Interviewer: We start with a 72-residue minibinder against a DUF7041 domain-containing protein from Arachnida.

The target sequence, possibly one domain of the protein, is: MTGEEKVVPITTNPSINDDSCPAVARVSFKAPLFWRQNPTLYFAQIESQFAIAGITKDETKYHHVVAAIETDVIAQVSDIILNPPEELKYEALKERLIEQFADSETHRLKLLLQEL

The starting binder is: QWFREFLEALRKGATDPEEAKRLFRRVLRRYGSSGEMPAEFREIAENNVLLFERDPEIASRAARRAYRILVQ

Computed backbone of the complex, before any changes:
Amino acid sequence: MTGEEKVVPITTNPSINDDSCPAVARVSFKAPLFWRQNPTLYFAQIESQFAIAGITKDETKYHHVVAAIETDVIAQVSDIILNPPEELKYEALKERLIEQFADSETHRLKLLLQEL
Amino acid sequence: QWFREFLEALRKGATDPEEAKRLFRRVLRRYGSSGEMPAEFREIAENNVLLFERDPEIASRAARRAYRILVQ
């Protein structure tokens, strides 16, 4: 019946001794899969997620996006993946993904607006 | 129908965080599981509810940016 120790209250409030970022961001921020049909919207969304998670460094953002792109998309940006620039890796990858896919996004969004 | 309501939620996000949050929750309730609303837009709506709860300033900027992308 009371073979266990005293029940400890379940609390999610960690002791803040060395907290440098939000607990969610420290544990497991994962970017959503890249939306090849809506690249401009994708980056708008993921950048808001980075902001709420406290992710500010270009290289950190870069690694999250690389983990979120599909194999056939990787093939289209493989030059950046295999030989990234020394600085501004995220911005370079973002620019290339938008360049590759944004024309179809604009066309598709126009069709949605017309059906209003 | 879902796109009109989605755009209105974004538009309100620039000026009225509590109303925008309510409108995004309503869009998700009405269209989020029906297949009518593409998954990308459902994820944006879910993200906006979270953003408006955590940081209304970031959320308002994100909503204004998304609105601009969608309508020009």
């Amino acid at each position: 019946m009371t073979g266990e120790e005293k029940v400890v209250p379940i609390t999610t409030n960690p002791s803040i001794n060395d907290d440098s970022c939000p607990a969610v961001a420290r544990v497991s921020f994962k970017a959503p899969l890249f939306w090849r049909q809506n690249p401009t919207l994708y980056f708008a969304q993921i950048e808001s997620q980075f902001a709420i998670a406290g992710i500010t460094k270009d290289e950190t953002k870069y690694h999250h996006v690389v983990a979120a792109i599909e194999t056939d998309v990787i093939a289209q940006v493989s030059d950046i993946i295999l030989n990234p620039p020394e600085e501004l890796k995220y911005e370079a990858l973002k620019e290339r993904l938008i360049e590759q896919f944004a024309d179809s996004e604009t066309h598709r969004l126009k069709l949605l607006l017309q059906e209003l | 129908q879902w796109f009109r309501e989605f755009l209105e939620a974004l538009r309100k996000g620039a000026t009225d965080p509590e109303e925008a949050k309510r409108l995004f929750r309503r869009v998700l309730r009405r269209y989020g599981s029906s297949g009518e609303m593409p998954a990308e837009f459902r994820e944006i709506a879910e993200n906006n509810v979270l953003l408006f709860e955590r940081d209304p300033e970031i959320a308002s900027r994100a909503a204004r940016r998304a609105y601009r992308i969608l309508v020009q």

How does it sit?

Designer: Every structure and change in binding here is computed, not measured. On binder helix 1, W2 meets target L112, while F3 lies against target L112, L113 and L116. On helix 3, E40, E43 and I44 gather around target W35, F41 spans target L41 and L112, and N47 and L51 sit by target S48. On helix 4, R65 forms a salt bridge with target E47, and I69 and L70 lean on target L41.

Interviewer: The first round edits the binder with N47→L and V71→L. Is that variant predicted to bind less well than the start, our baseline?

Designer: Yes, far less well. Binder N47 rests against target Q45 and Q49 and hydrogen-bonds to S48, while binder V71 only grazes target L113. A leucine side chain cannot make that bond, but the variant has no reliable placement, so neither edit can be singled out. Both are dropped.

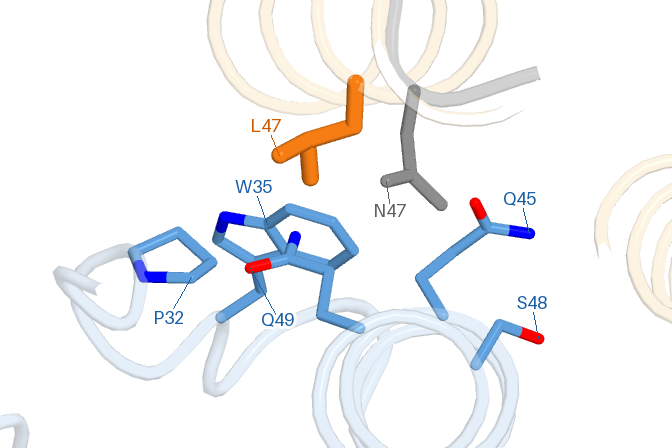
N47→L near target Q45, S48 and Q49, with the old side chain gray, the new one orange and target residues blue. Only one of the repeated predictions is pictured each time, with dashes for its possible hydrogen bonds; only those that persist from model to model count as bonds in the text.

Interviewer: Is E43→K worse at binding than the baseline in the predictions?

Designer: Yes, far worse. E43, on helix 3, lies against target W35, and with lysine no dependable complex emerges. The charge reversal may be responsible, but E43 has no salt bridge to the target, so the contacts leave the cause open.

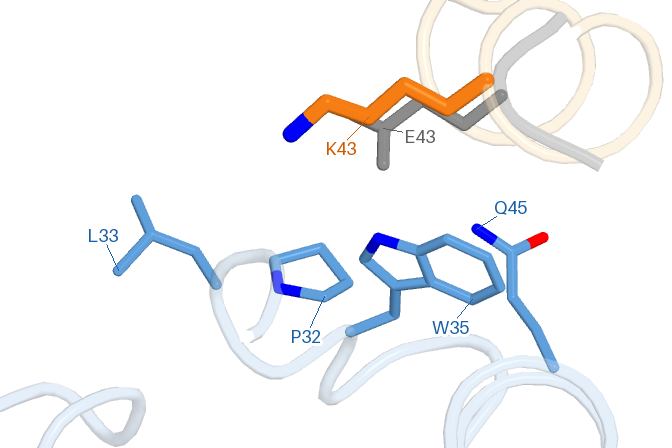
E43→K, laid onto the earlier design's pose, near target P32, L33, W35 and Q45.

Interviewer: Would R54→K with R65→Q help or hurt the modelled interaction?

Designer: Hurt, so the start remains the baseline. On helix 3, K54 settles against target I52, which R54 only brushes. On helix 4, Q65 stays against target A44 but loses the salt bridge to E47. Binder N47 also slips off target Q49. The missing charge pair is a plausible cause, though this round cannot separate the edits.

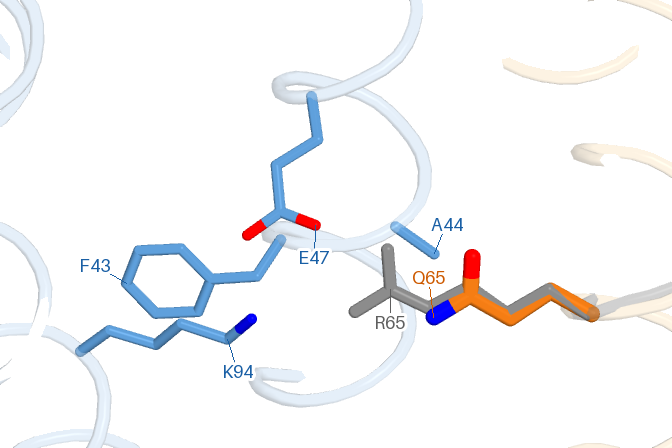
R65→Q beside target A44, E47 and K94.

Interviewer: How would you categorise N47→F: expected to enhance affinity, reduce it or leave it alone?

Designer: Expected to enhance it, and this becomes the baseline. F47 gives up the hydrogen bond to target S48, but its ring lies across target Q45, S48, Q49 and I52. Binder R4 also gains contact with target L116. Broad coverage of this largely polar stretch of helix seems worth more than the bond.

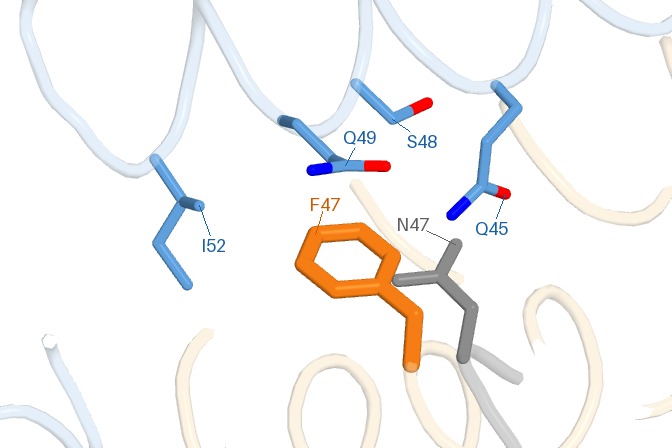
N47→F with target Q45, S48, Q49 and I52.

Interviewer: With F47 in place, do F41→Y and R54→M make predicted binding weaker?

Designer: Yes, much weaker, and neither is kept. In the baseline, binder F41 sits between target L41 and L112, and binder R54 now rests on target I52. The variant cannot be placed with confidence. Tyrosine's hydroxyl may be costly to bury among leucines, but methionine removes a charge at the same time.

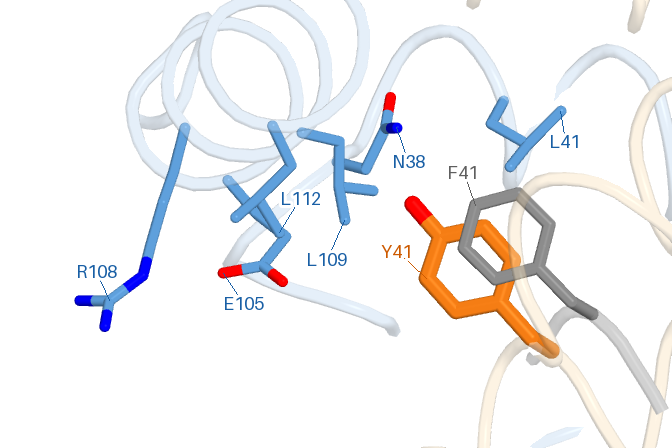
F41→Y among target L41, R108, L109 and L112.

Interviewer: Is F3→L computed to be a worse binder than the baseline?

Designer: Yes, worse, so F3 stays. Leucine still reaches target L112, L113 and L116, and binder E40 gains a hydrogen bond to target N38. However, binder W2 leaves target L112, and binder L70 leaves target L41 and L109. The larger ring may help seat the surrounding hydrophobic contacts.

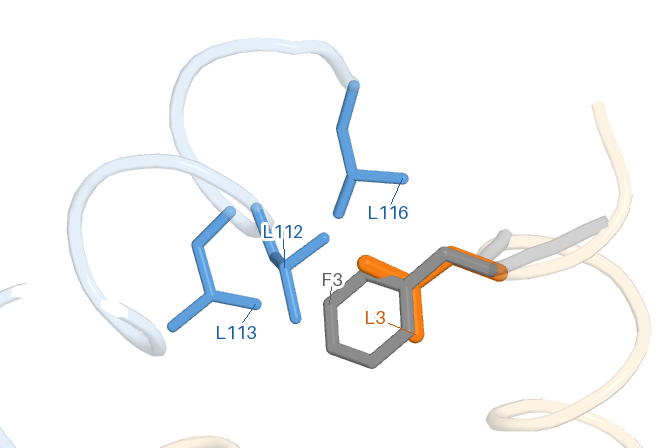
F3→L beside target L112, L113 and L116.

Interviewer: Would R65→L be expected to help or hurt?

Designer: Hurt, badly. Binder R65 lies over target A44 and pairs with E47, despite the positive target K94 nearby. Leucine cannot pair with a carboxylate, and the variant finds no convincing position. Since this edit comes alone, it strengthens the inference that the positive charge matters.

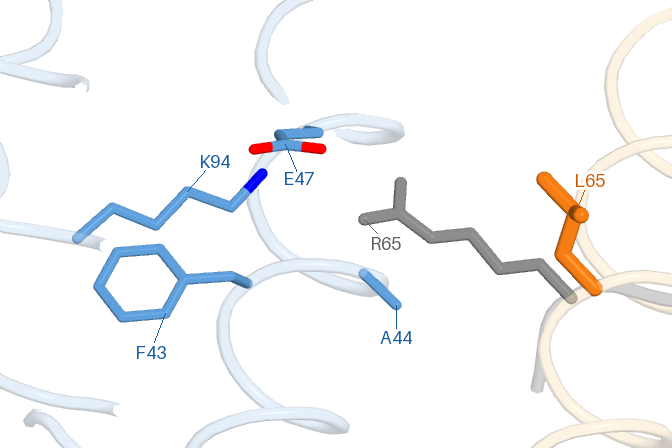
R65→L, laid onto the earlier design's pose, near target A44, E47 and K94.

Interviewer: Is A66→M predicted to be affinity-enhancing, affinity-reducing or neutral?

Designer: Enhancing, so M66 joins F47 in the baseline. On helix 4, alanine scarcely reaches target L41, whereas methionine contacts target L41, A44 and Q45. Its long, flexible side chain probably fills unused space. Meanwhile, binder E40 gains a hydrogen bond to target N38, and binder I44 loses contact with target L41.

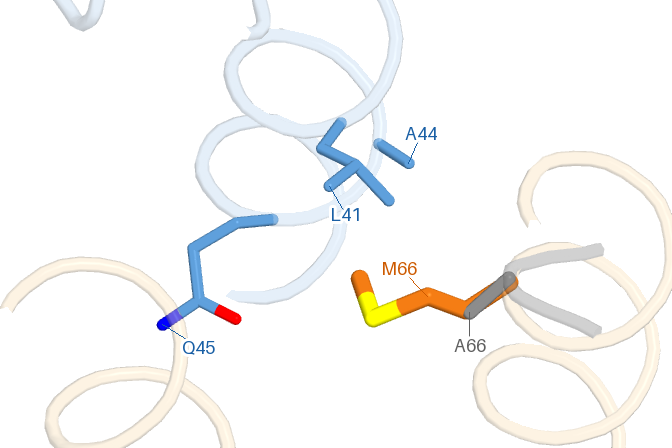
A66→M with target L41, A44 and Q45.

Interviewer: Does the variant with Q1→S and R54→K bind less well, as modelled?

Designer: No, it is predicted to bind better, and both edits carry forward. At the binder's tip, Q1 has no stable target contact, and S1 just skims target L116. Binder K54 rests on target I52 as arginine does. These small differences don't explain the gain or show which edit supplies it.

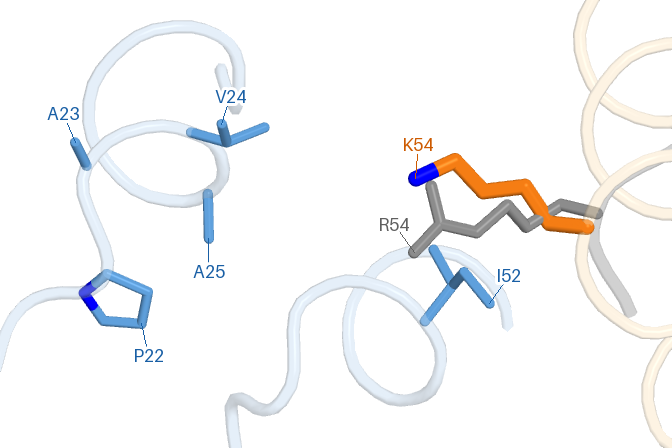
R54→K near target A23, V24, A25 and I52.

Interviewer: Is F3→Q with R65→Y worse than this new baseline?

Designer: Yes, predicted binding is far worse. Binder Q3 still meets target L113 and L116, but trades packing on L112 for a hydrogen bond to its backbone. Binder Y65 keeps target A44 without the bridge to E47. Binder L70 picks up target L113, while binder R4 loses target L116. Losing either the ring at position 3 or the charge at 65 could be costly.

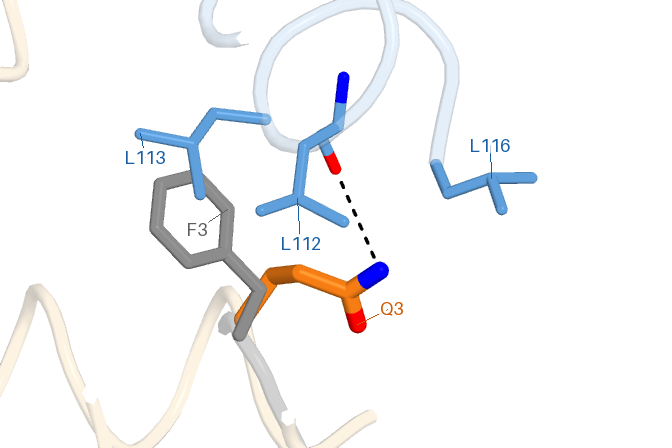
F3→Q beside target L112, L113 and L116.

Interviewer: Would F3→M together with E40→T help or hurt?

Designer: Hurt the predicted interaction, severely. Binder M3 only grazes the target leucines that F3 covers. In this baseline, binder E40 lies against target W35 and forms a salt bridge with R108. Threonine keeps target W35 and hydrogen-bonds to N38, but forfeits the bridge. Both losses may contribute, and both edits are dropped.

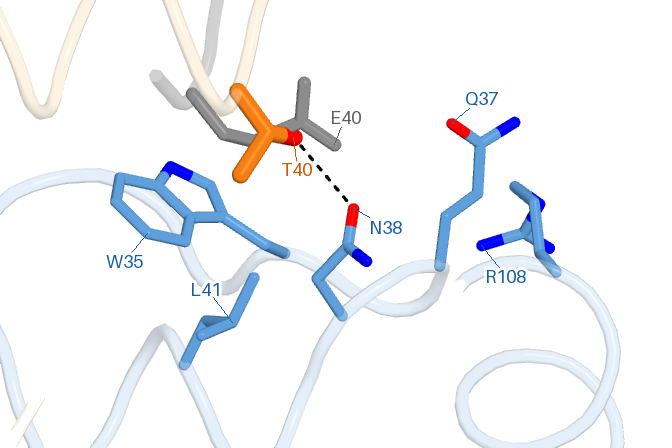
E40→T among target W35, N38 and R108.

Interviewer: Which category does L7→F fall into for computed affinity: enhancing, reducing or neutral?

Designer: Reducing. L7, on helix 1, lightly touches target L116, and phenylalanine makes no lasting target contact, although binder I69 gains target L41. The contacts offer little explanation. Perhaps the extra bulk disturbs the binder's own packing.

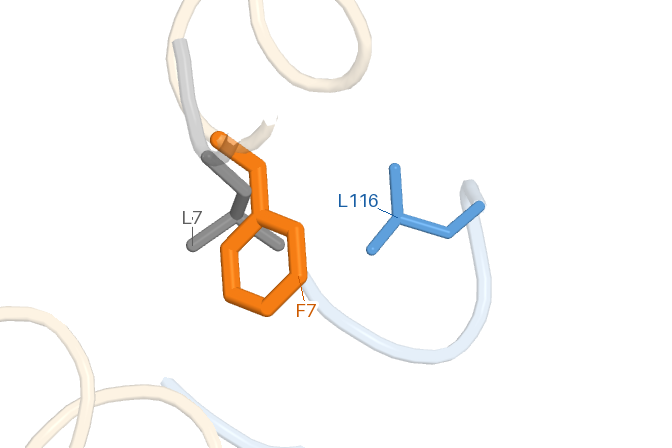
L7→F with target L116.

Interviewer: Is V71→L, on its own, expected to bind less well than the baseline?

Designer: No, about as well, and V71 stays. Either side chain on helix 4 merely brushes target L113. That points toward N47→L as the trouble in the first round, though the binder has since changed elsewhere.

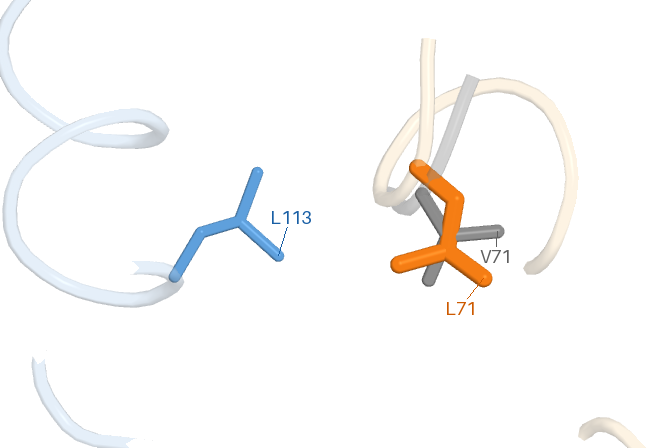
V71→L with target L113.

Interviewer: Is D55→N worse in predicted binding?

Designer: No, they're comparable, and the baseline stands. This binder loop position makes only glancing contact with target I52 either way, so its negative charge appears to matter little.

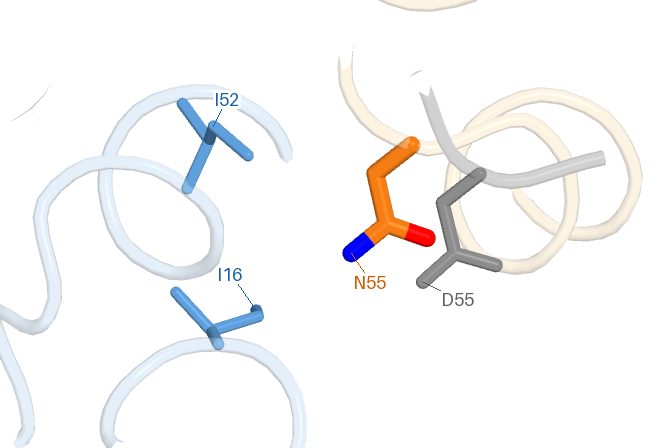
D55→N with target I16 and I52.

Interviewer: Would E40→R and F41→M help or hurt the computed interaction?

Designer: Hurt, by a wide margin. Binder R40 keeps target W35 but cannot pair with the positive R108. Binder M41 meets target L109 instead of L41 and L112. Helix 1 seems to shift too: W2 and F3 gain target L109, L7 gains target L113, and F3 loses target L116. Binder E43 also leaves target W35. The new contacts apparently fail to compensate, though each edit's share is unknown.

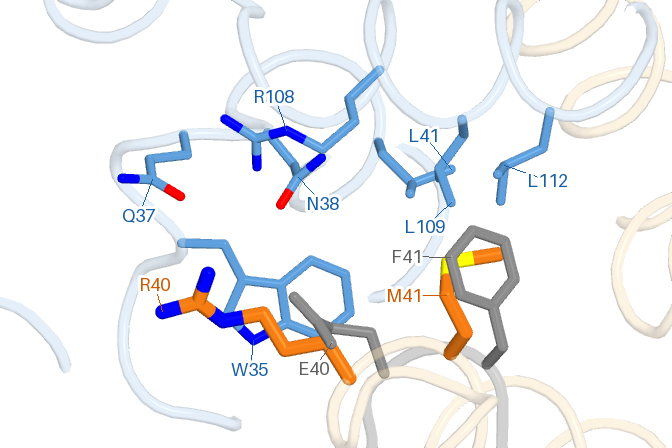
E40→R and F41→M among target W35, L41, R108, L109 and L112.

Interviewer: How does R65→K classify: higher, lower or unchanged predicted affinity?

Designer: Essentially unchanged, so R65 is retained. Lysine loses the packing against target A44 but preserves the salt bridge to E47. The glutamine and tyrosine variants do the reverse and fare worse, albeit with partner edits. Together with the leucine result, this suggests that charge is the main requirement.

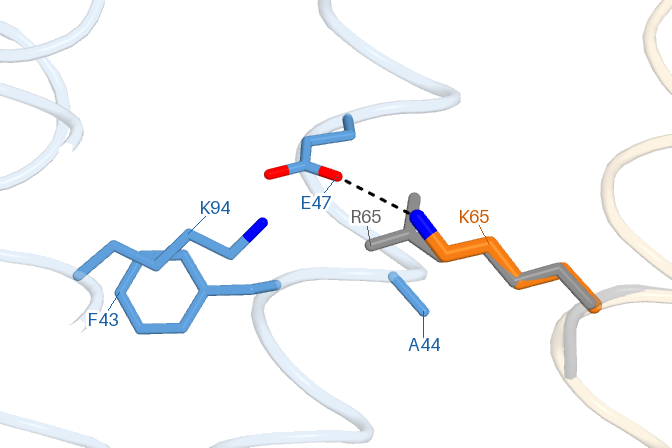
R65→K beside target A44, E47 and K94.

Interviewer: Is F3→Y modelled as binding less well than the baseline?

Designer: No, just about as well, and F3 remains. Tyrosine covers target L112, L113 and L116 as phenylalanine does. The aromatic ring seems to be what counts, with room here for a hydroxyl.

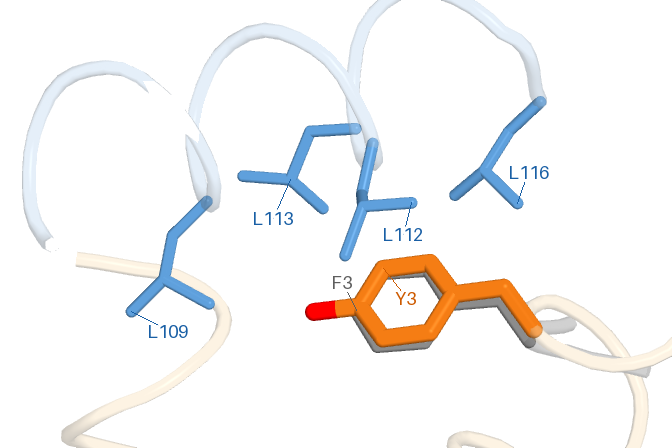
F3→Y beside target L109, L112, L113 and L116.

Interviewer: Which design is best overall?

Designer: The one carrying Q1→S, N47→F, R54→K and A66→M. It is predicted to bind far better than the start, with a confidently modelled interface.

Its sequence is: SWFREFLEALRKGATDPEEAKRLFRRVLRRYGSSGEMPAEFREIAEFNVLLFEKDPEIASRAARRMYRILVQ

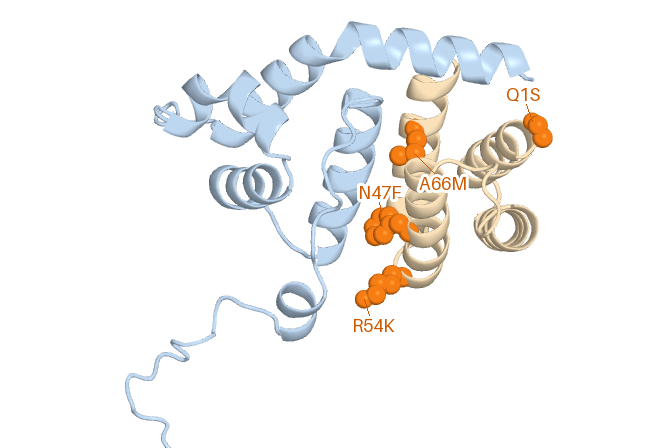
The whole final complex, with the target pale blue, the binder pale orange and side chains that differ from the start as orange spheres.

Interviewer: What does this target want from a binder?

Designer: The predictions favor broad hydrophobic coverage supported by well-placed charges. They favor phenylalanine at binder position 47 and methionine at 66, covering the target helix from L41 to I52. Each improves the design as a single edit. Binder position 3 prefers an aromatic ring against target L112, L113 and L116, and position 65 needs arginine or lysine facing target E47.

They also favor keeping binder E43 against target W35. Binder E40, paired with target R108, and binder F41, between target L41 and L112, look worth preserving, although that evidence comes from combined edits. Likewise, binder S1 and K54 are supported only as a pair. Binder positions 55 and 71 tolerate the conservative edits tried.

On the binder, the predictions argue against removing the charge at 65, reversing it at 43 or probably 40, giving up the ring at 3, and adding one at 7. Extra bulk is favored where it reaches more of the target's surface.